Side-chain replacements in a nanobody against a PilZ domain-containing protein

The target was a PilZ domain-containing protein from Uliginosibacterium, or possibly one domain of it: MLVQLMEVGDIPKDTGGAEKRSSARKRVHWRMLILLNAGEKKPGYVVDVSEGGMQLQSIHSFPTGSVLDVAVFVPDARKAGSYLPTRFQCKVAYQVLKGSEVVLGVAFVGAEDEALQRLRAAMNMS

The starting nanobody, numbered sequentially along its chain, was: QVQLVESGGGLVQAGGSLRLSCAASGSISKPAFMGWYRQAPGKQREVVATSNMVGIAYYADSVKGRFTISRDNDKNTVDLQMNNLKPEDTADYYCRAEEIRSPDLFDDYWGQGTQVTVSS

Co-folded model of the target and the binder:
Amino acid sequence: MLVQLMEVGDIPKDTGGAEKRSSARKRVHWRMLILLNAGEKKPGYVVDVSEGGMQLQSIHSFPTGSVLDVAVFVPDARKAGSYLPTRFQCKVAYQVLKGSEVVLGVAFVGAEDEALQRLRAAMNMS
Amino acid sequence: QVQLVESGGGLVQAGGSLRLSCAASGSISKPAFMGWYRQAPGKQREVVATSNMVGIAYYADSVKGRFTISRDNDKNTVDLQMNNLKPEDTADYYCRAEEIRSPDLFDDYWGQGTQVTVSS
């Protein structure tokens, strides 16, 4: 599976200073909240993640182009069983209805460096 | 260890404007929500407006179209622009910040309040 994601430009080919490929994706099942206002928090799961975005599973839909504030409970690579609340600003690129739920494909449009570091660390967990 | 400091309250004539500002300091990291609540004498505290980090806002019906909330995420500040003020807007205005601990637990922080008085 991962081989086909790396076969063209993604396969590491060279060389002493290997550069990270941002298109790799990992299937996950991490809790998350879409943060709307003080009384409204829409729970769901991150089901797919990459350096540039993720897929969210929720019962709520949002129009393509919406910018969402999302708190993801990212597994702590330093401590098994622990999670780190990690914030991402996400633009909805697409949505797919699946029964009573929605899968939202989102791209990151804002994140602190620490959030991206936590994400990368968690993506490298086995 | 977290402080919320409000400013901008005062006395204003009906139809006038005020801008409230609130700054969060201390060990707070990117509040999930910041917002404004108010309490008039003899009444329960009520929400006025809230905002998340990307500007998704909630407004009470009584202030829609007159009040505008805005956040500066780099400074952890939240402002409330109050236009066309009415005597019924007279209240103590409180800043609130909500921070995420877990999917089911949020910490609440409140400021000391700033008084707004709207005279007729």
């Amino acid at each position: 599976m991962l081989v086909q994601l790396m076969e063209v430009g993604d396969i590491p080919k060279d060389t002493g200073g290997a550069e990270k490929r941002s298109s790799a994706r990992k299937r996950v099942h991490w809790r998350m909240l879409i943060l709307l206002n003080a009384g409204e928090k829409k729970p769901g799961y991150v089901v797919d993640v990459s350096e540039g975005g993720m897929q969210l599973q929720s019962i709520h839909s949002f129009p393509t182009g919406s910018v969402l504030d999302v708190a993801v409970f990212v597994p702590d690579a330093r401590k098994a069983g622990s999670y780190l609340p990690t914030r991402f600003q996400c633009k909805v690129a697409y949505q797919v209805l699946k029964g009573s739920e929605v899968v939202l494909g989102v791209a990151f449009v804002g994140a602190e460096d620490e959030a991206l570091q936590r994400l990368r660390a968690a993506m490298n967990m086995s | 260890q977290v402080q919320l400091v409000e400013s901008g309250g005062g006395l204003v004539q009906a139809g006038g404007s005020l801008r409230l500002s609130c700054a969060a300091s201390g060990s707070i990291s990117k509040p999930a929500f910041m917002g404004w609540y108010r309490q008039a004498p003899g009444k329960q505290r009520e929400v006025v407006a809230t905002s998340n980090m990307v500007g998704i806002a909630y407004y009470a019906d009584s202030v829609k179209g007159r009040f505008t909330i805005s956040r500066d995420n780099d400074k952890n500040t939240v402002d409330l622009q109050m236009n066309n003020l009415k005597p019924e807007d007279t209240a103590d205005y409180y800043c609130r910040a909500e921070e995420i601990r877990s999917p089911d637990l949020f910490d609440d922080y409140w400021g000391q309040g700033t008084q707004v008085t709207v005279s007729s």

All structures and binding outcomes here were predicted by computation, and none was measured.

The starting nanobody served as our template, and the first design made the replacement M53D in CDR2, where methionine rested against the target's R87. In the prediction, this variant seemed to bind about as strongly as the template. The aspartate formed a salt bridge with R87, perhaps an even trade for the lost packing, and the template kept its methionine.

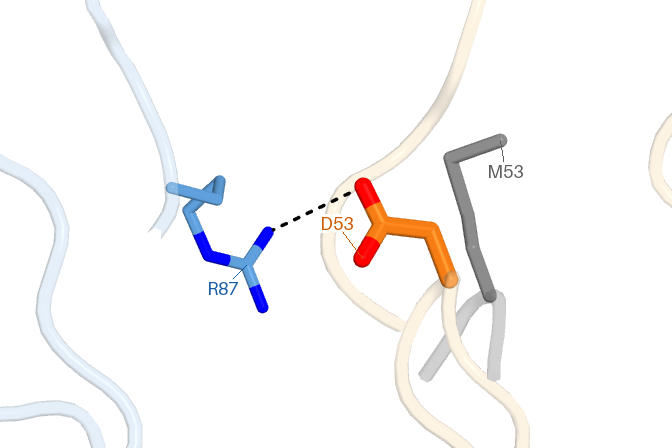
M53D beside target R87, with the old binder laid onto the new pose, the old side chain gray, the new one orange and target residues blue. Here and below, any dashes link polar atoms that lie close in one sampled model; the discussion ignores those that don't recur across predictions.

The next design combined N52P and M53V in CDR2 with D104L in CDR3. On the target, the asparagine touched D69, the methionine touched R87, and the aspartate paired with R31. Probably, going by the model, these replacements left the binder holding far less tightly. No reliable bound structure emerged. Removing a charge pair may have hurt, but the three effects could not be separated.

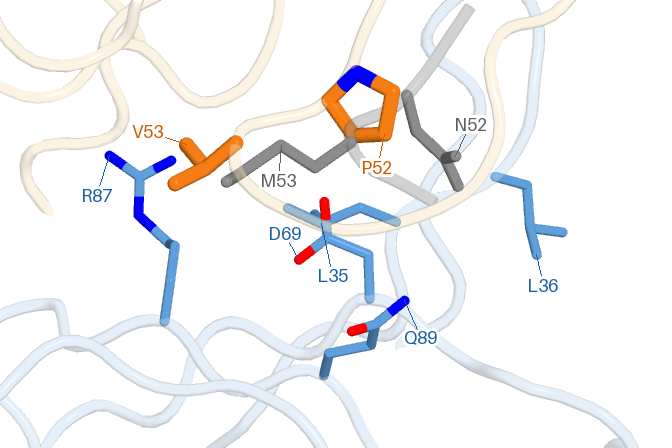
M53V and N52P near target L35, L36, D69, R87 and Q89.

Then came P31V in CDR1, with I100L and F106L in CDR3. The proline grazed the target's R87, the isoleucine lay against its L35 and F73, and the phenylalanine against its L33 and K41. With these built in, the target was predicted to find the nanobody a much looser partner. The variant could not be placed with confidence. All three side chains remained hydrophobic, which suggested that shape mattered somewhere among them.

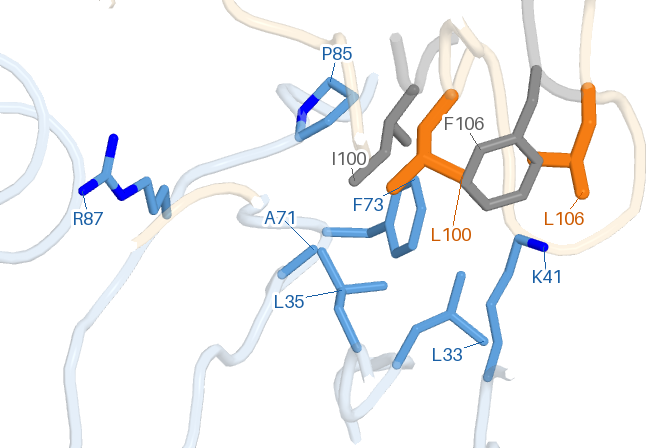
I100L and F106L near target L33, L35, K41 and F73.

Still on the starting template, M53L replaced the methionine that leaned on target R87. The computed call on binding was an improvement. The leucine packed against target D69 instead, and its branched, less flexible side chain may have suited that spot. This design became the template.

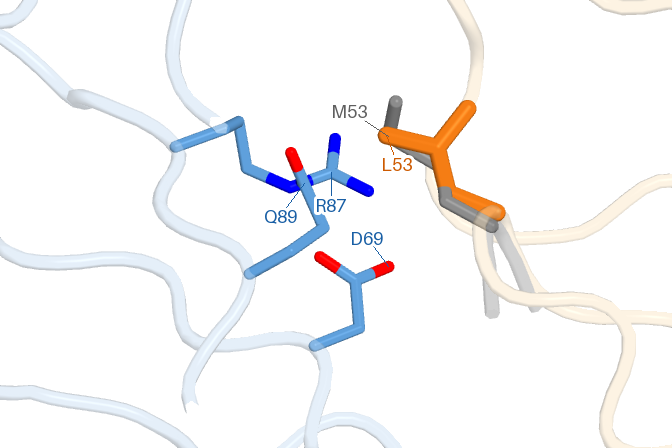
M53L beside target D69, R87 and Q89.

In CDR3, I100F put an aromatic ring in place of the isoleucine that had met target L35 and F73. What happened to predicted binding was that it fell sharply. There was no dependable pose from which to read new contacts, though the ring may simply have been too bulky. The isoleucine stayed.

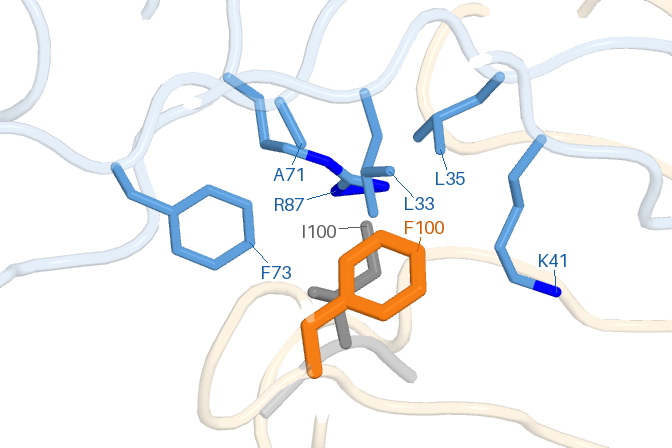
I100F among target L33, L35, A71, F73 and R87.

Back in CDR2, I56R changed a residue that only brushed target L36 and V67. The replacement was expected to leave the nanobody less able to bind. The arginine donated a hydrogen bond to the backbone of target V67, and some packing appeared elsewhere. However, binder F33 lost touch with target N37 and K41, and binder N52 lost its hydrogen bond to the backbone of target L35. Those losses plausibly outweighed the gains, and the template stood.

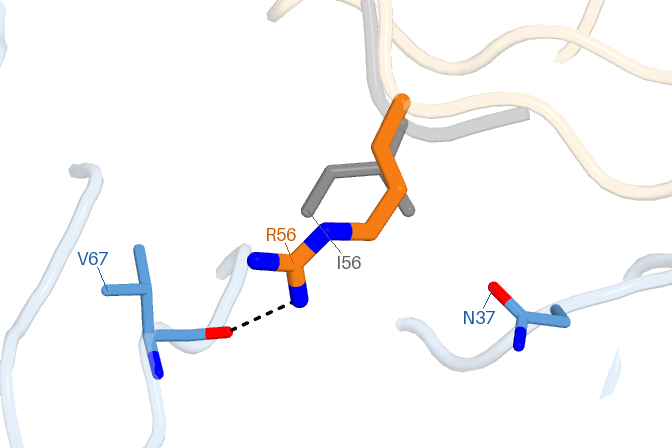
I56R near target N37 and V67, with the old binder laid onto the new pose.

Another design joined T50D in CDR2 to S102N and D104E in CDR3. The threonine sat against the target's A38, the serine skimmed its F73, and the aspartate paired with its R31. The modelled variant seemed to bind more strongly than the template. Binder D50 now lay against target N37, while the asparagine and glutamate kept their predecessors' contacts, and binder I100 lost its packing on target L35. Glutamate may have reached the arginine more comfortably, but no replacement was tested alone. All three entered the template.

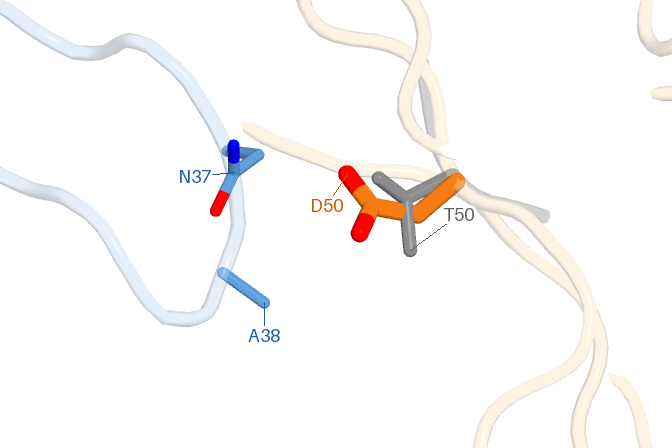
T50D beside target N37 and A38.

The replacements K30E, D50M and E99Y spanned all three CDRs. The lysine formed a salt bridge with target E112, the aspartate touched target N37, and the glutamate paired with target R87. By the prediction, the set probably left the binder attached far less tightly. No trustworthy pose was found. Disrupting both charge pairs, one by turning attraction into repulsion, was a likely cause, though the methionine could also have contributed.

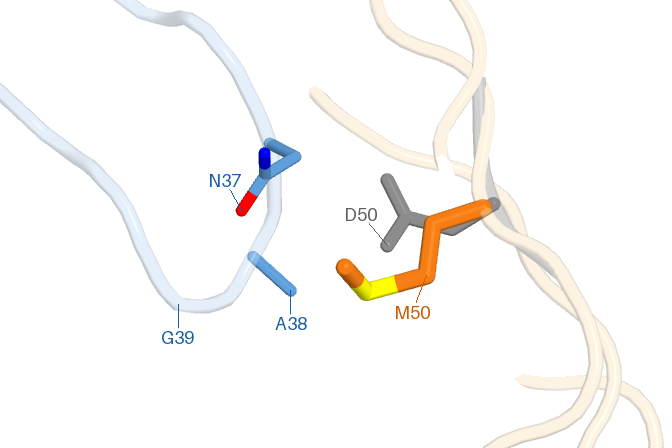
D50M near target N37, A38 and G39, with the variant laid onto the template's pose.

On the same template, S29F altered a CDR1 serine with no lasting target contact. With phenylalanine there, the target was expected to find the nanobody a far looser partner. The bound arrangement was uncertain, and the contacts did not explain the result. Conceivably the large ring disturbed the loop itself.

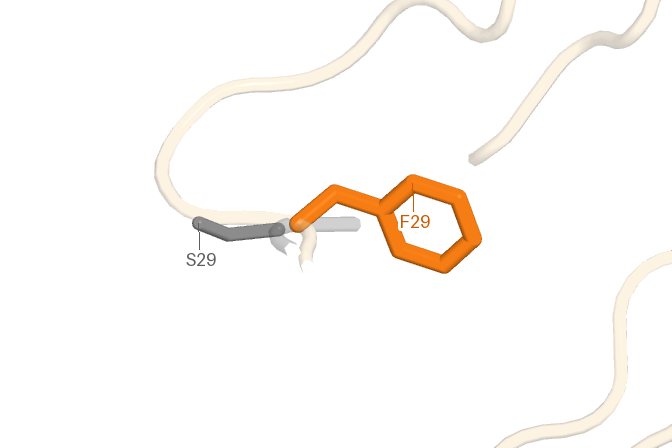
S29F, with the variant laid onto the template's pose and no target residue near enough to draw.

Next, K30S, L53G and I100V shortened three side chains, which had respectively paired with target E112, touched target D69 and rested on target F73. The computed verdict was greatly weakened binding. The model offered no convincing complex. Losing a charge pair along with hydrophobic surface may have been responsible, and none of these was kept.

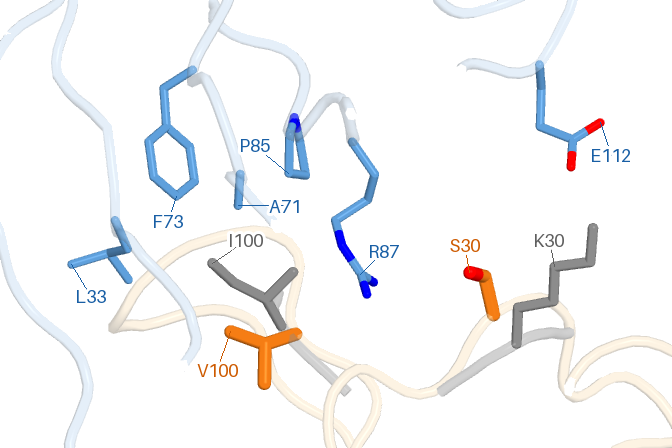
I100V and K30S near target F73, R87 and E112, with the variant laid onto the template's pose.

The single replacement I100P changed that same CDR3 isoleucine resting on target F73. Here predicted binding went up. The proline made only glancing contact with target A71, F73, P85 and R87, so tighter packing hardly accounted for the gain. Because proline restricts the backbone, it may have steadied a useful loop shape without the bulk of phenylalanine. It was carried into the template.

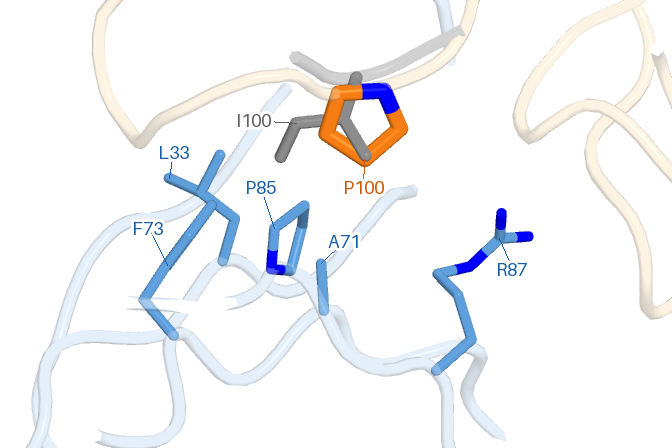
I100P among target L33, A71, F73, P85 and R87.

In CDR1, A32D replaced an alanine that lightly touched target L35, D69 and R87. This was predicted to leave the nanobody much less able to bind. Its position on the target was unresolved. A carboxylate may have been poorly accommodated so near a leucine and another aspartate, and the alanine remained.

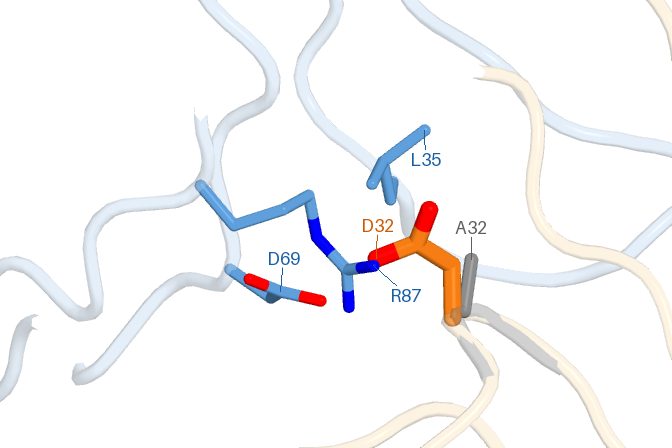
A32D near target L35, D69 and R87, with the variant laid onto the template's pose.

A further design carried D50E, L53Y and F106V. In the template, the aspartate touched the target's N37 and hydrogen-bonded to its A38 backbone. The leucine met target D69 and Q89, and the phenylalanine covered target L33, L35 and K41. As modelled, the variant seemed to bind far less strongly, and it had no credible pose. Crowding at CDR2 or thinner packing at CDR3 could each have contributed.

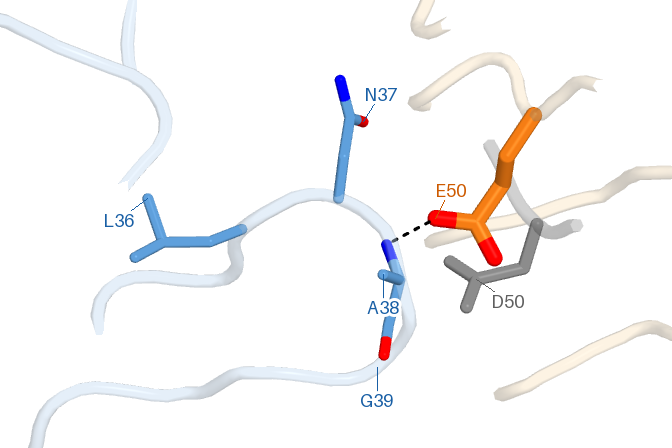
D50E beside target L36, N37, A38 and G39.

With the template unchanged, F33S removed a CDR1 ring that spread across target L35, L36, N37, A38 and K41. The computation indicated that this probably left the binder gripping much less tightly. The serine made no steady contact. Binder N52 lost its hydrogen bond to the target's L36 backbone, and binder E99 its salt bridge with target R87. New contacts from binder K30 and A32 apparently could not compensate.

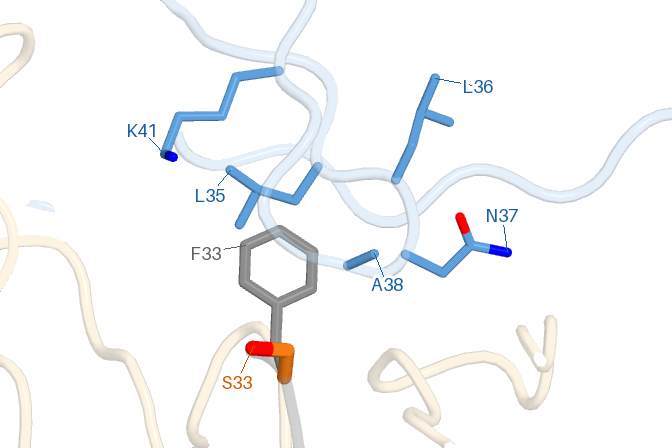
F33S facing target L35, L36, N37, A38 and K41.

From the same template, F33V put valine in place of the ring covering that patch. Once it was installed, the target was predicted to find the nanobody a far looser partner. Valine packed only against target N37. Binder K30 and A32 again gained contacts, but binder N52 lost its hydrogen bonds to the target's L35 and L36 backbone, and binder V54 left target L68. Together with serine, this suggested that the position needed a broad side chain, which also helped seat CDR2.

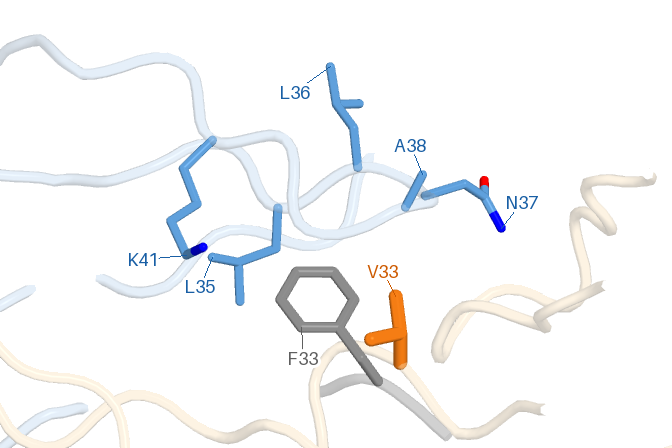
F33V facing target L35, L36, N37, A38 and K41.

In CDR3, E104Y exchanged the glutamate paired with target R31 for tyrosine. The call was that predicted binding had weakened greatly against the template. No reliable complex was obtained. Aspartate and glutamate had both formed the salt bridge, so the missing negative charge was the likeliest reason.

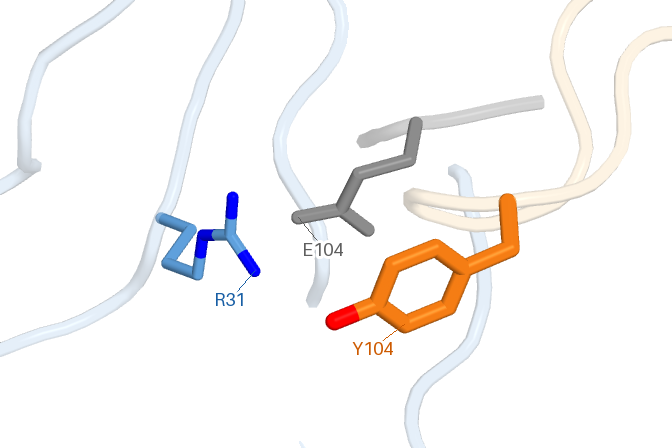
E104Y beside target R31, with the variant laid onto the template's pose.

The best design overall carried T50D, M53L, I100P, S102N and D104E. It had a confidently modelled interface and was predicted to bind far better than the start. Its sequence was: QVQLVESGGGLVQAGGSLRLSCAASGSISKPAFMGWYRQAPGKQREVVADSNLVGIAYYADSVKGRFTISRDNDKNTVDLQMNNLKPEDTADYYCRAEEPRNPELFDDYWGQGTQVTVSS

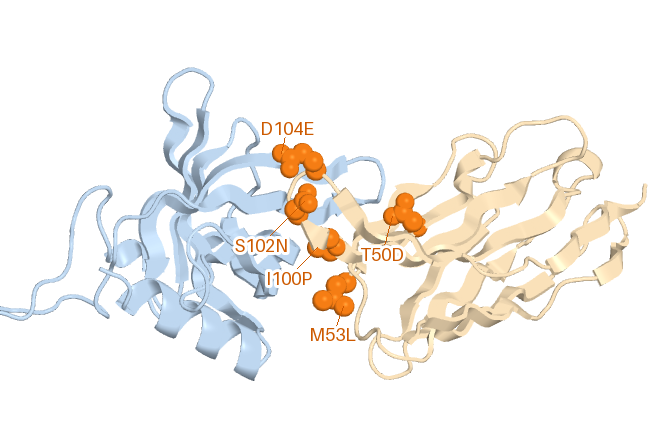
The whole final complex, with the target pale blue, the binder pale orange and side chains that differ from the start as orange spheres.

So what did this target want from a binder? The predictions favored broad hydrophobic cover over its strands, with binder F33 across target L35 to A38 and K41, and binder F106 on target L33, L35 and K41. In CDR2, they favored short polar side chains, D50 and N52, that hydrogen-bonded to the target's backbone. Beside them, the aliphatic binder residues L53 and V54 lay against target D69 and Q89, and binder Y58 against target N37.

They also favored complementary charges, with binder K30, E98, E99 and E104 meeting target E112, K41, R87 and R31, respectively. In CDR3, proline suited position 100, while P103 rested on target R31 and F73. Several of these residues were never varied alone, so their roles were read from the modelled contacts. The clearest things to avoid in the binder, by these predictions, were shrinking F33, trading the acid at 104 for an aromatic ring, putting aspartate at 32 or arginine at 56, and adding a bulky ring at 29 or 100.